Nanobody mutants against a Paracoccus sigma-70 region 4 protein

The starting design was a nanobody modelled against a helical face of an RNA polymerase sigma factor 70 region 4 type 2 domain-containing protein from Paracoccus. All structures and binding changes here were computed, not observed in experiments. Each mutant was made from the running best, and its mutations were kept only if it was predicted to bind better.

Target sequence, possibly a single domain: MDQGGAKLQDDLGKVRTFARLICVDDESAAALLERALKEAIQLAEQGMVIDVAVRMLALMCSDPSLQAPKIVAFEPAARHGHDALVAGIRALPLPQRRALVLLDVLRLSPHDAMRVLNLDRRLLESRRDAARVMLRKMLGR

Starting nanobody, numbered sequentially rather than by an antibody scheme: QVQLQESGGGLVQAGGSLRLSCAASGSISSVQLWTWYRQAPGKQREWVATMISERNPIYASSVEGRFTLSRDNAKNTVYLQMNSLKPEDTAVYYCNLNDVYGPYWGQGTQVTVSS

Modelled complex:
Amino acid sequence: MDQGGAKLQDDLGKVRTFARLICVDDESAAALLERALKEAIQLAEQGMVIDVAVRMLALMCSDPSLQAPKIVAFEPAARHGHDALVAGIRALPLPQRRALVLLDVLRLSPHDAMRVLNLDRRLLESRRDAARVMLRKMLGR
Amino acid sequence: QVQLQESGGGLVQAGGSLRLSCAASGSISSVQLWTWYRQAPGKQREWVATMISERNPIYASSVEGRFTLSRDNAKNTVYLQMNSLKPEDTAVYYCNLNDVYGPYWGQGTQVTVSS
């Protein structure tokens, strides 16, 4: 109870990072996050949610705006370091991108990532592994 | 770009009251988490109170019943009314606004409660 507001703030940071990596631009990420936050807060105030971060991530993954995402071209010659990594991640196909971001960037447990994506462990890990291969190829590794 | 400006800190005798303010400038999203933290010298930052948008606030057990968090939508400002102050409430109080674009922090305002 005495940690409630602090945990929500930390959770929002993780969820914001997810939205920024899943969406094609910051405005789309902000809109998606706002919708998920409104619903998650309402459910939490009604006592219907224990793990706000997992719920927000799940709401964002089921949002209609992500069912037909825009294609983002990767431009490796103009990018280095962190910028190249972010651009590479944003160029991944969405199923692989989601798995990589949840497991490797946000460091969610496999159990929580399975709940967010509604996937079994084998498929989740297969998508993350494929994403790693694609990302290495994009970055010249 | 959102900037937070805190005010209302100061020196007060035990049993007294202070009202802290945190005003936001710039555009903020319609869903907002307003949080007060405090940090006493040599201690870790402690959560005090959170208001989600315009919902009823939640409070740390150490301040519940004595502190009241409220909001003025017209001014984009939250207030922390602190009553029945104790020397243990002495700390720098920080305002945080967390919306869809990021966390924003104020610079803090000192509250000192003398015995």

In CDR1, S30 hydrogen-bonded to target E34, V31 lay against target L37 and K38, and L33 met target L8. In CDR2, I52 rested on target L8 and I41, and R55 formed a salt bridge with target E45. CDR3 residues 98–101 bridged the helix bearing target R16 and R20 and the one bearing target A30 and L33. Framework W47 and S61 touched the target's N-terminus.

1. Applied to this binder, L33V, I52F and V100T were predicted to be highly detrimental to binding. The mutant could not be placed reliably, leaving its contacts unknown. V100 had nestled against target A30, L33 and E34, where threonine's hydroxyl may have been too polar. The other mutations reshaped the side chains around target L8.

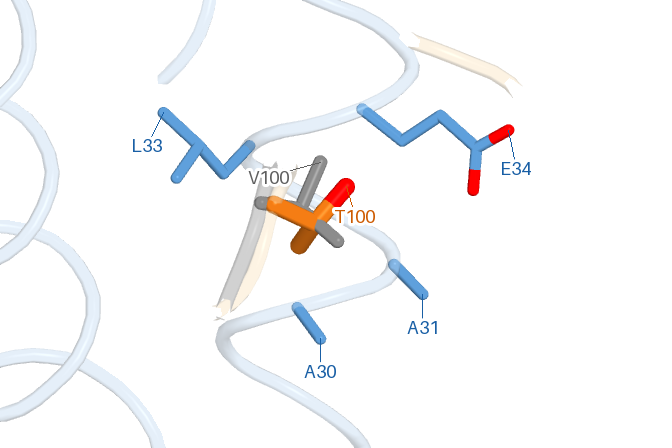
V100T overlaid on the earlier pose near target A30, L33 and E34, with the old side chain gray, the new one orange and target residues blue. Each close-up shows one of several predicted models, with close polar atoms joined by dashes; the text counts only contacts that most of the models share.

2. In the S30A, R55F, G102R mutant, the modelled interaction was greatly weakened. No dependable pose emerged. Alanine could not keep S30's hydrogen bond to target E34, nor phenylalanine R55's salt bridge to target E45. G102R also risked putting a positive charge beside target R16.

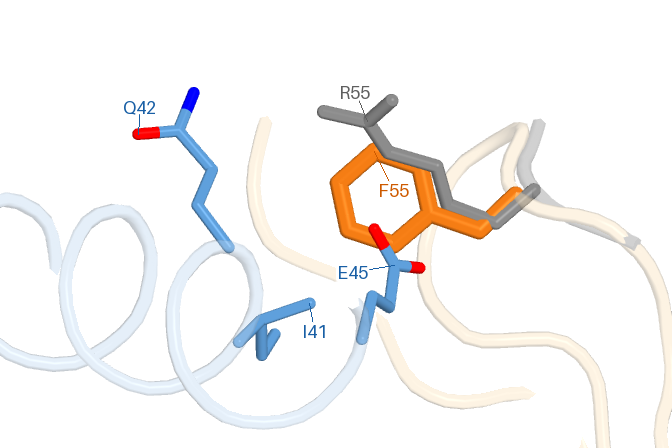
R55F overlaid on the earlier pose near target I41, Q42 and E45.

3. The predicted effect of E54R, R55D, N98D and Y101F was weaker binding. R55D put an acid at the position facing target E45, a plausible source of repulsion. N98 had hydrogen-bonded to target R16, which aspartate could in principle also do, but the placement was too uncertain to tell.

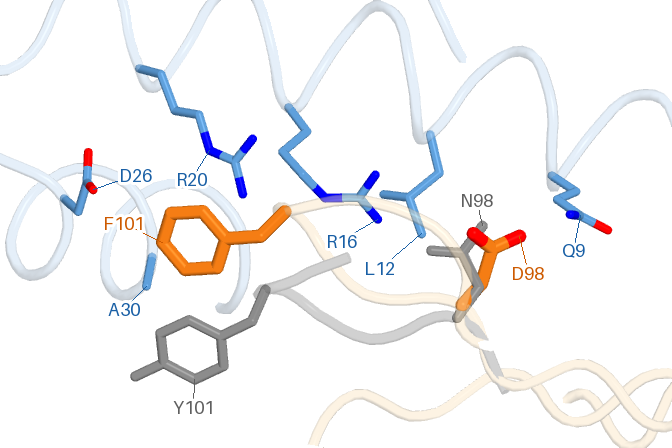
N98D and Y101F overlaid on the earlier pose near target Q9, R16, R20 and A30.

4. With I58Q, N96G, N98W and Y101A, the nanobody was predicted to associate less readily than the running best. Its orientation was unresolved. Tryptophan may have been too large for the space N98 occupied by target Q9, L12 and R16, while alanine removed the ring that had rested on target A30.

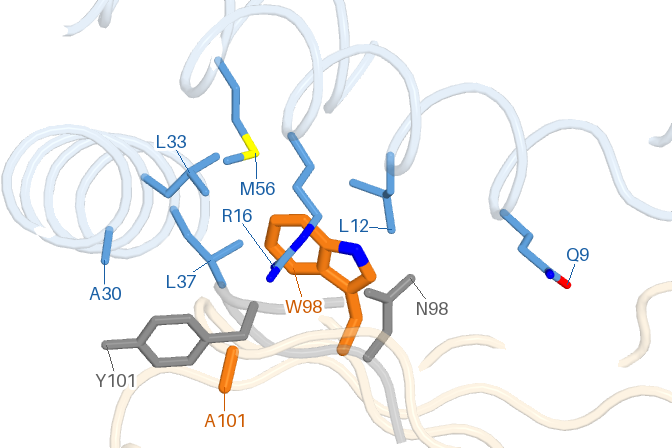
N98W and Y101A with target Q9, L12, R16 and A30.

5. T50R, Y59K, V100Y and P103D made predicted binding much weaker. Of the original residues, only V100 had been firmly engaged, and tyrosine may have overfilled its site beside target A30 and L33. The other mutations added charges at the fringe of the interface. No trustworthy pose was available to distinguish these effects.

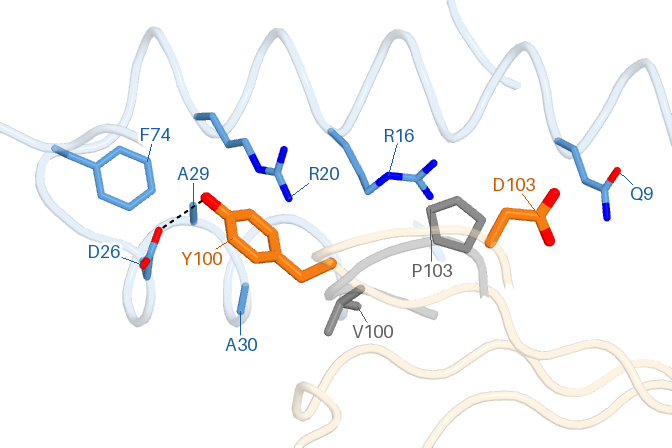
V100Y and P103D with target Q9, R16, R20, A29 and A30.

6. Together, L33P, I58Y and V100A were predicted to harm binding severely. The complex was poorly defined. Alanine offered less nonpolar surface to target A30 and L33, and proline could have distorted the binder's backbone opposite target L8. I58 had only grazed target G5.

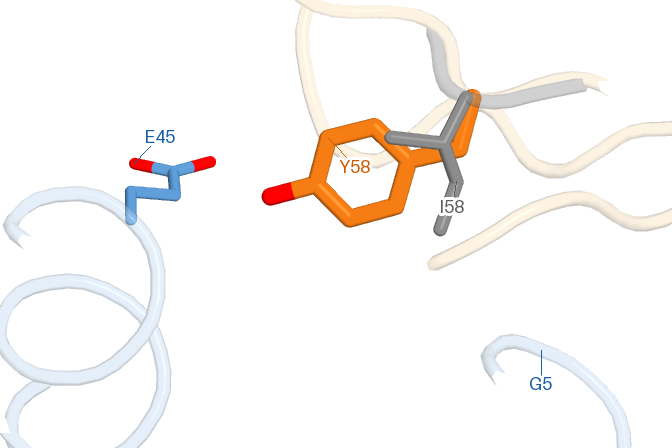
I58Y overlaid on the earlier pose near target G5 and E45.

7. In the E54R, R55D, Y101F mutant, the computed interaction was sharply weakened. This was mutant 3 without N98D, so that mutation was not needed for a loss and may have softened it, though neither pose was reliable. Y101 had bonded to target R20 through its backbone, which phenylalanine retains, making the charge changes in CDR2 the more natural suspects.

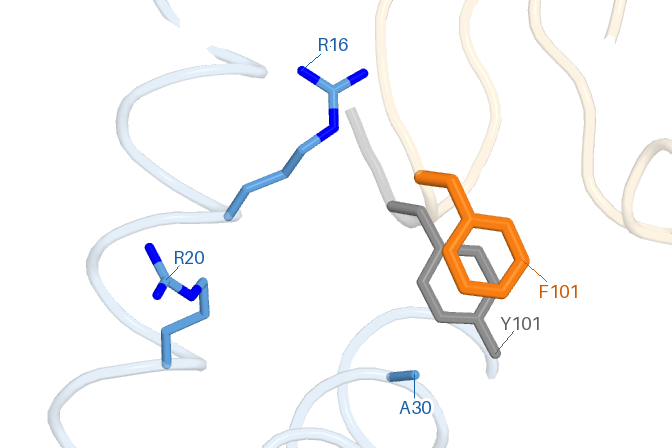
Y101F with target R16, R20 and A30.

8. The effect of I58S, Y59R, N98Y and G102W was a large drop in predicted binding. No convincing placement was found. N98 and G102 had both adjoined target R16, so large aromatic rings may have crowded that area. I58 and Y59 had only brushed the target's N-terminus.

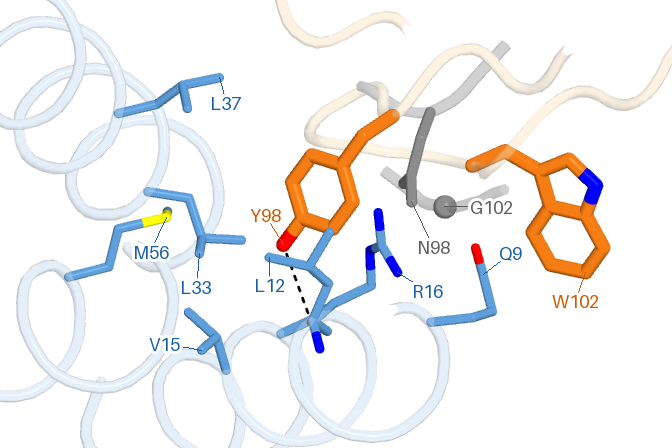
N98Y and G102W with target Q9, L12 and R16.

9. Carrying S30H, T50L and N98S, the nanobody was predicted to bind less readily than the running best. Serine may have been too short to reach target R16 as N98 had, and histidine changed the shape of the partner for target E34. The uncertain pose confirmed neither idea.

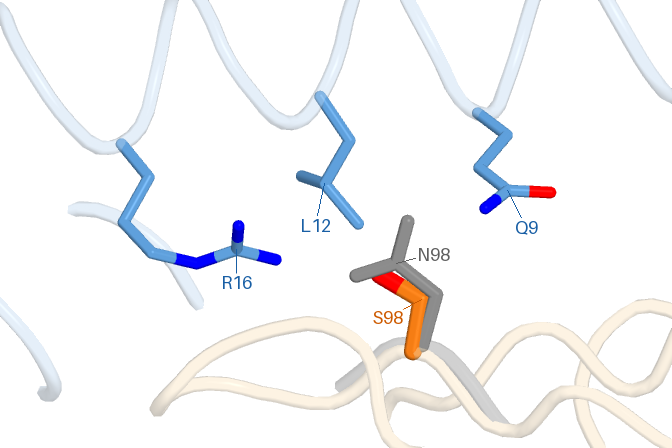
N98S overlaid on the earlier pose near target Q9, L12 and R16.

10. S30N, R55L and Y101W made modelled binding considerably weaker. Leucine gave up the charge that had paired with target E45, and tryptophan needed more room near target R20 and A30. Asparagine could still have bonded to target E34, but the new contacts could not be established.

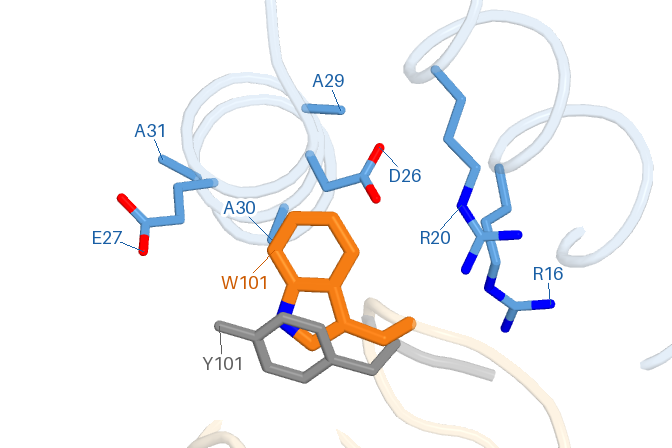
Y101W overlaid on the earlier pose near target R20, D26 and A30.

11. Introduced together, S30D, I52T, R55M and D99P were predicted to be very damaging to binding. The mutant had no credible pose. Possible causes included an acid facing target E34, a polar group against target L8 and I41, and the missing salt bridge. Proline could also have bent the backbone where D99 had bonded to target R16.

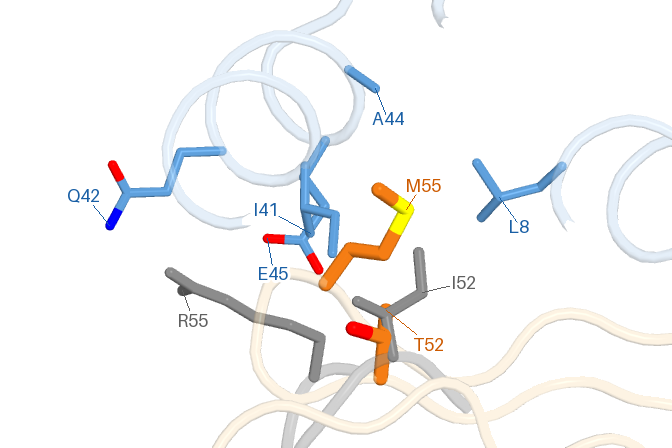
R55M and I52T overlaid on the earlier pose near target L8, I41 and E45.

12. In the S29L, V31D, L33P mutant, the predicted interaction was much weakened. Its position on the target was unclear. Aspartate probably suited the nonpolar surface of target L37 poorly, despite target K38 nearby. L33P repeated the backbone risk of mutant 6, and S29 had made no lasting contact.

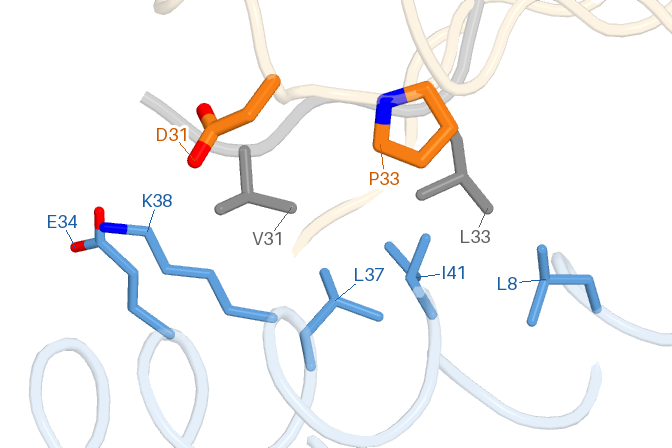
V31D and L33P overlaid on the earlier pose near target L8, L37 and K38.

13. The predicted effect of V31P, I52L, V100I and P103L was much stronger binding, and this mutant became the running best. The nanobody shifted on the target. P31 kept valine's contact with target L37, left K38, and reached A30, L33 and E34. L52 exchanged target L8 for L37 and K38 while keeping I41. I100 held target A30 and L33, trading E34 for R20 and A29. L103 leaned on target Q9.

Elsewhere, Y37 gained contact with target G5, I58 with target E45 and Y101 with target R20. S30 lost its bond to target E34, binder L33 left target L8, and W47 left target G5. R55 now lay against the like-charged target K38. Better nonpolar packing along the target's A29–I41 stretch plausibly outweighed these costs, although no single mutation could be credited.

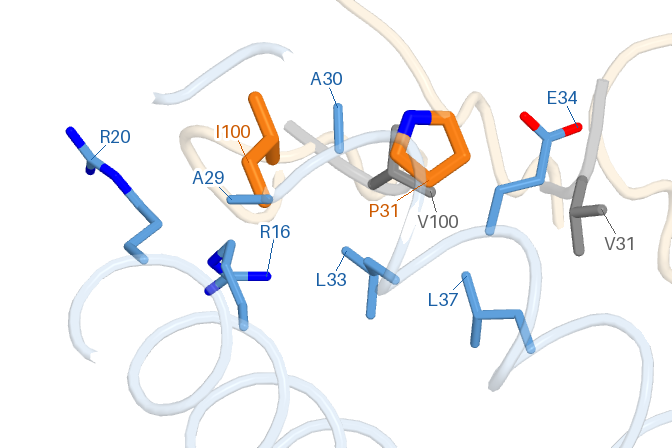
V100I and V31P with target R20, A29, A30, L33, E34 and L37.

14. With L52W, R55Y, N98W and D99Y added, the nanobody was predicted to associate far less readily than the running best. The pose became unreliable. R55Y removed the positive charge near target K38, but tryptophans may have fitted neither L52's site on target L37, K38 and I41 nor N98's hydrogen bonds to target Q9 and R16. D99 had been only marginally involved.

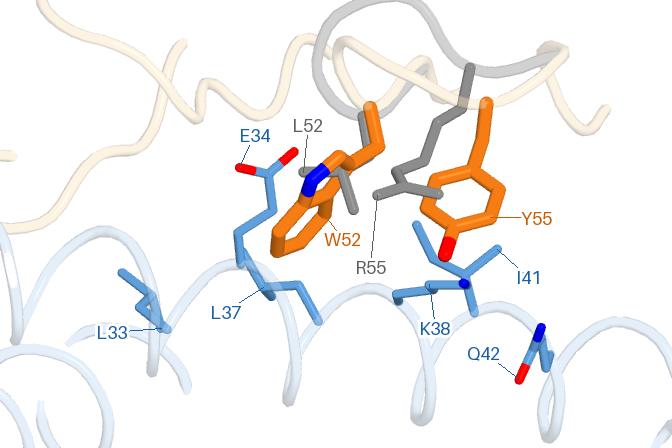
L52W and R55Y overlaid on the earlier pose near target L37, K38 and I41.

15. N56K, I58S and L103P made predicted binding stronger than that of mutant 13, and were kept. Position 56 had no consistent contact before or after. S58 only skimmed target E45, where isoleucine had pressed on I41 and E45. The restored P103 lightly touched target Q9 and R16. These reduced contacts did not explain the gain.

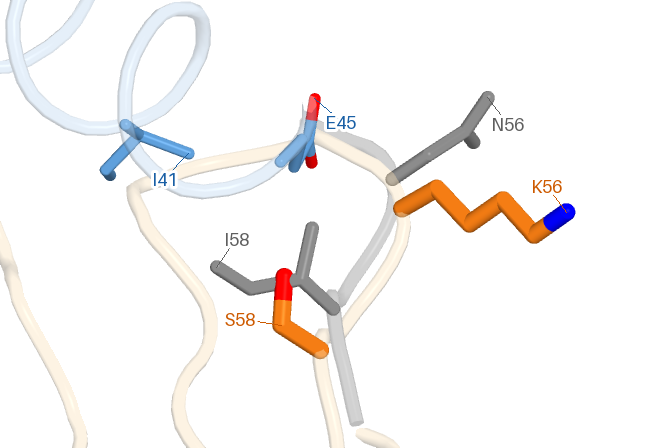
I58S and N56K with target I41 and E45.

Mutant 15 was the best design overall, with a confidently modelled interface and predicted binding far above the start. It carried V31P, I52L, N56K, I58S and V100I.

Final sequence: QVQLQESGGGLVQAGGSLRLSCAASGSISSPQLWTWYRQAPGKQREWVATMLSERKPSYASSVEGRFTLSRDNAKNTVYLQMNSLKPEDTAVYYCNLNDIYGPYWGQGTQVTVSS

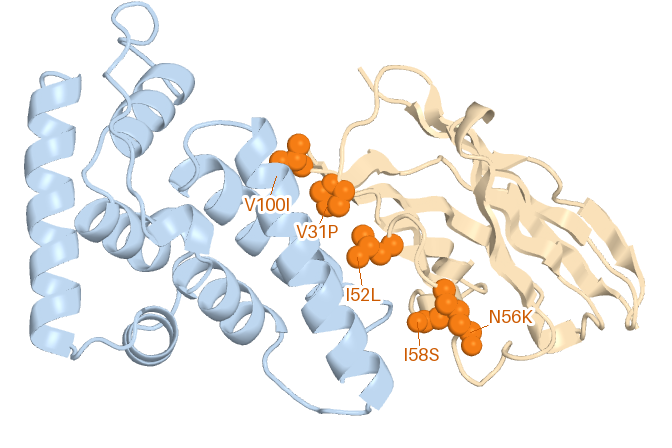
The final complex, with the target pale blue, the binder pale orange and side chains that differ from the start as orange spheres.

The predictions favored modest-sized nonpolar side chains along the target's A29–I41 stretch: proline at binder position 31, leucine at 52 and isoleucine at 100. Polar contacts surrounded this core. Binder N98 hydrogen-bonded to target Q9 and R16, N96 and Y37 to Q9, S53 to E34, and Y101 to D26, while framework R45 made a backbone bond with target G4.

The predictions disfavored mutants with aromatic or polar residues at 52 or 100, alanine at 100, or aspartate at 31, as well as every mutant that replaced binder L33, R55, N98 or Y101. Because these mutations always came in groups, they were cautions rather than individually established penalties.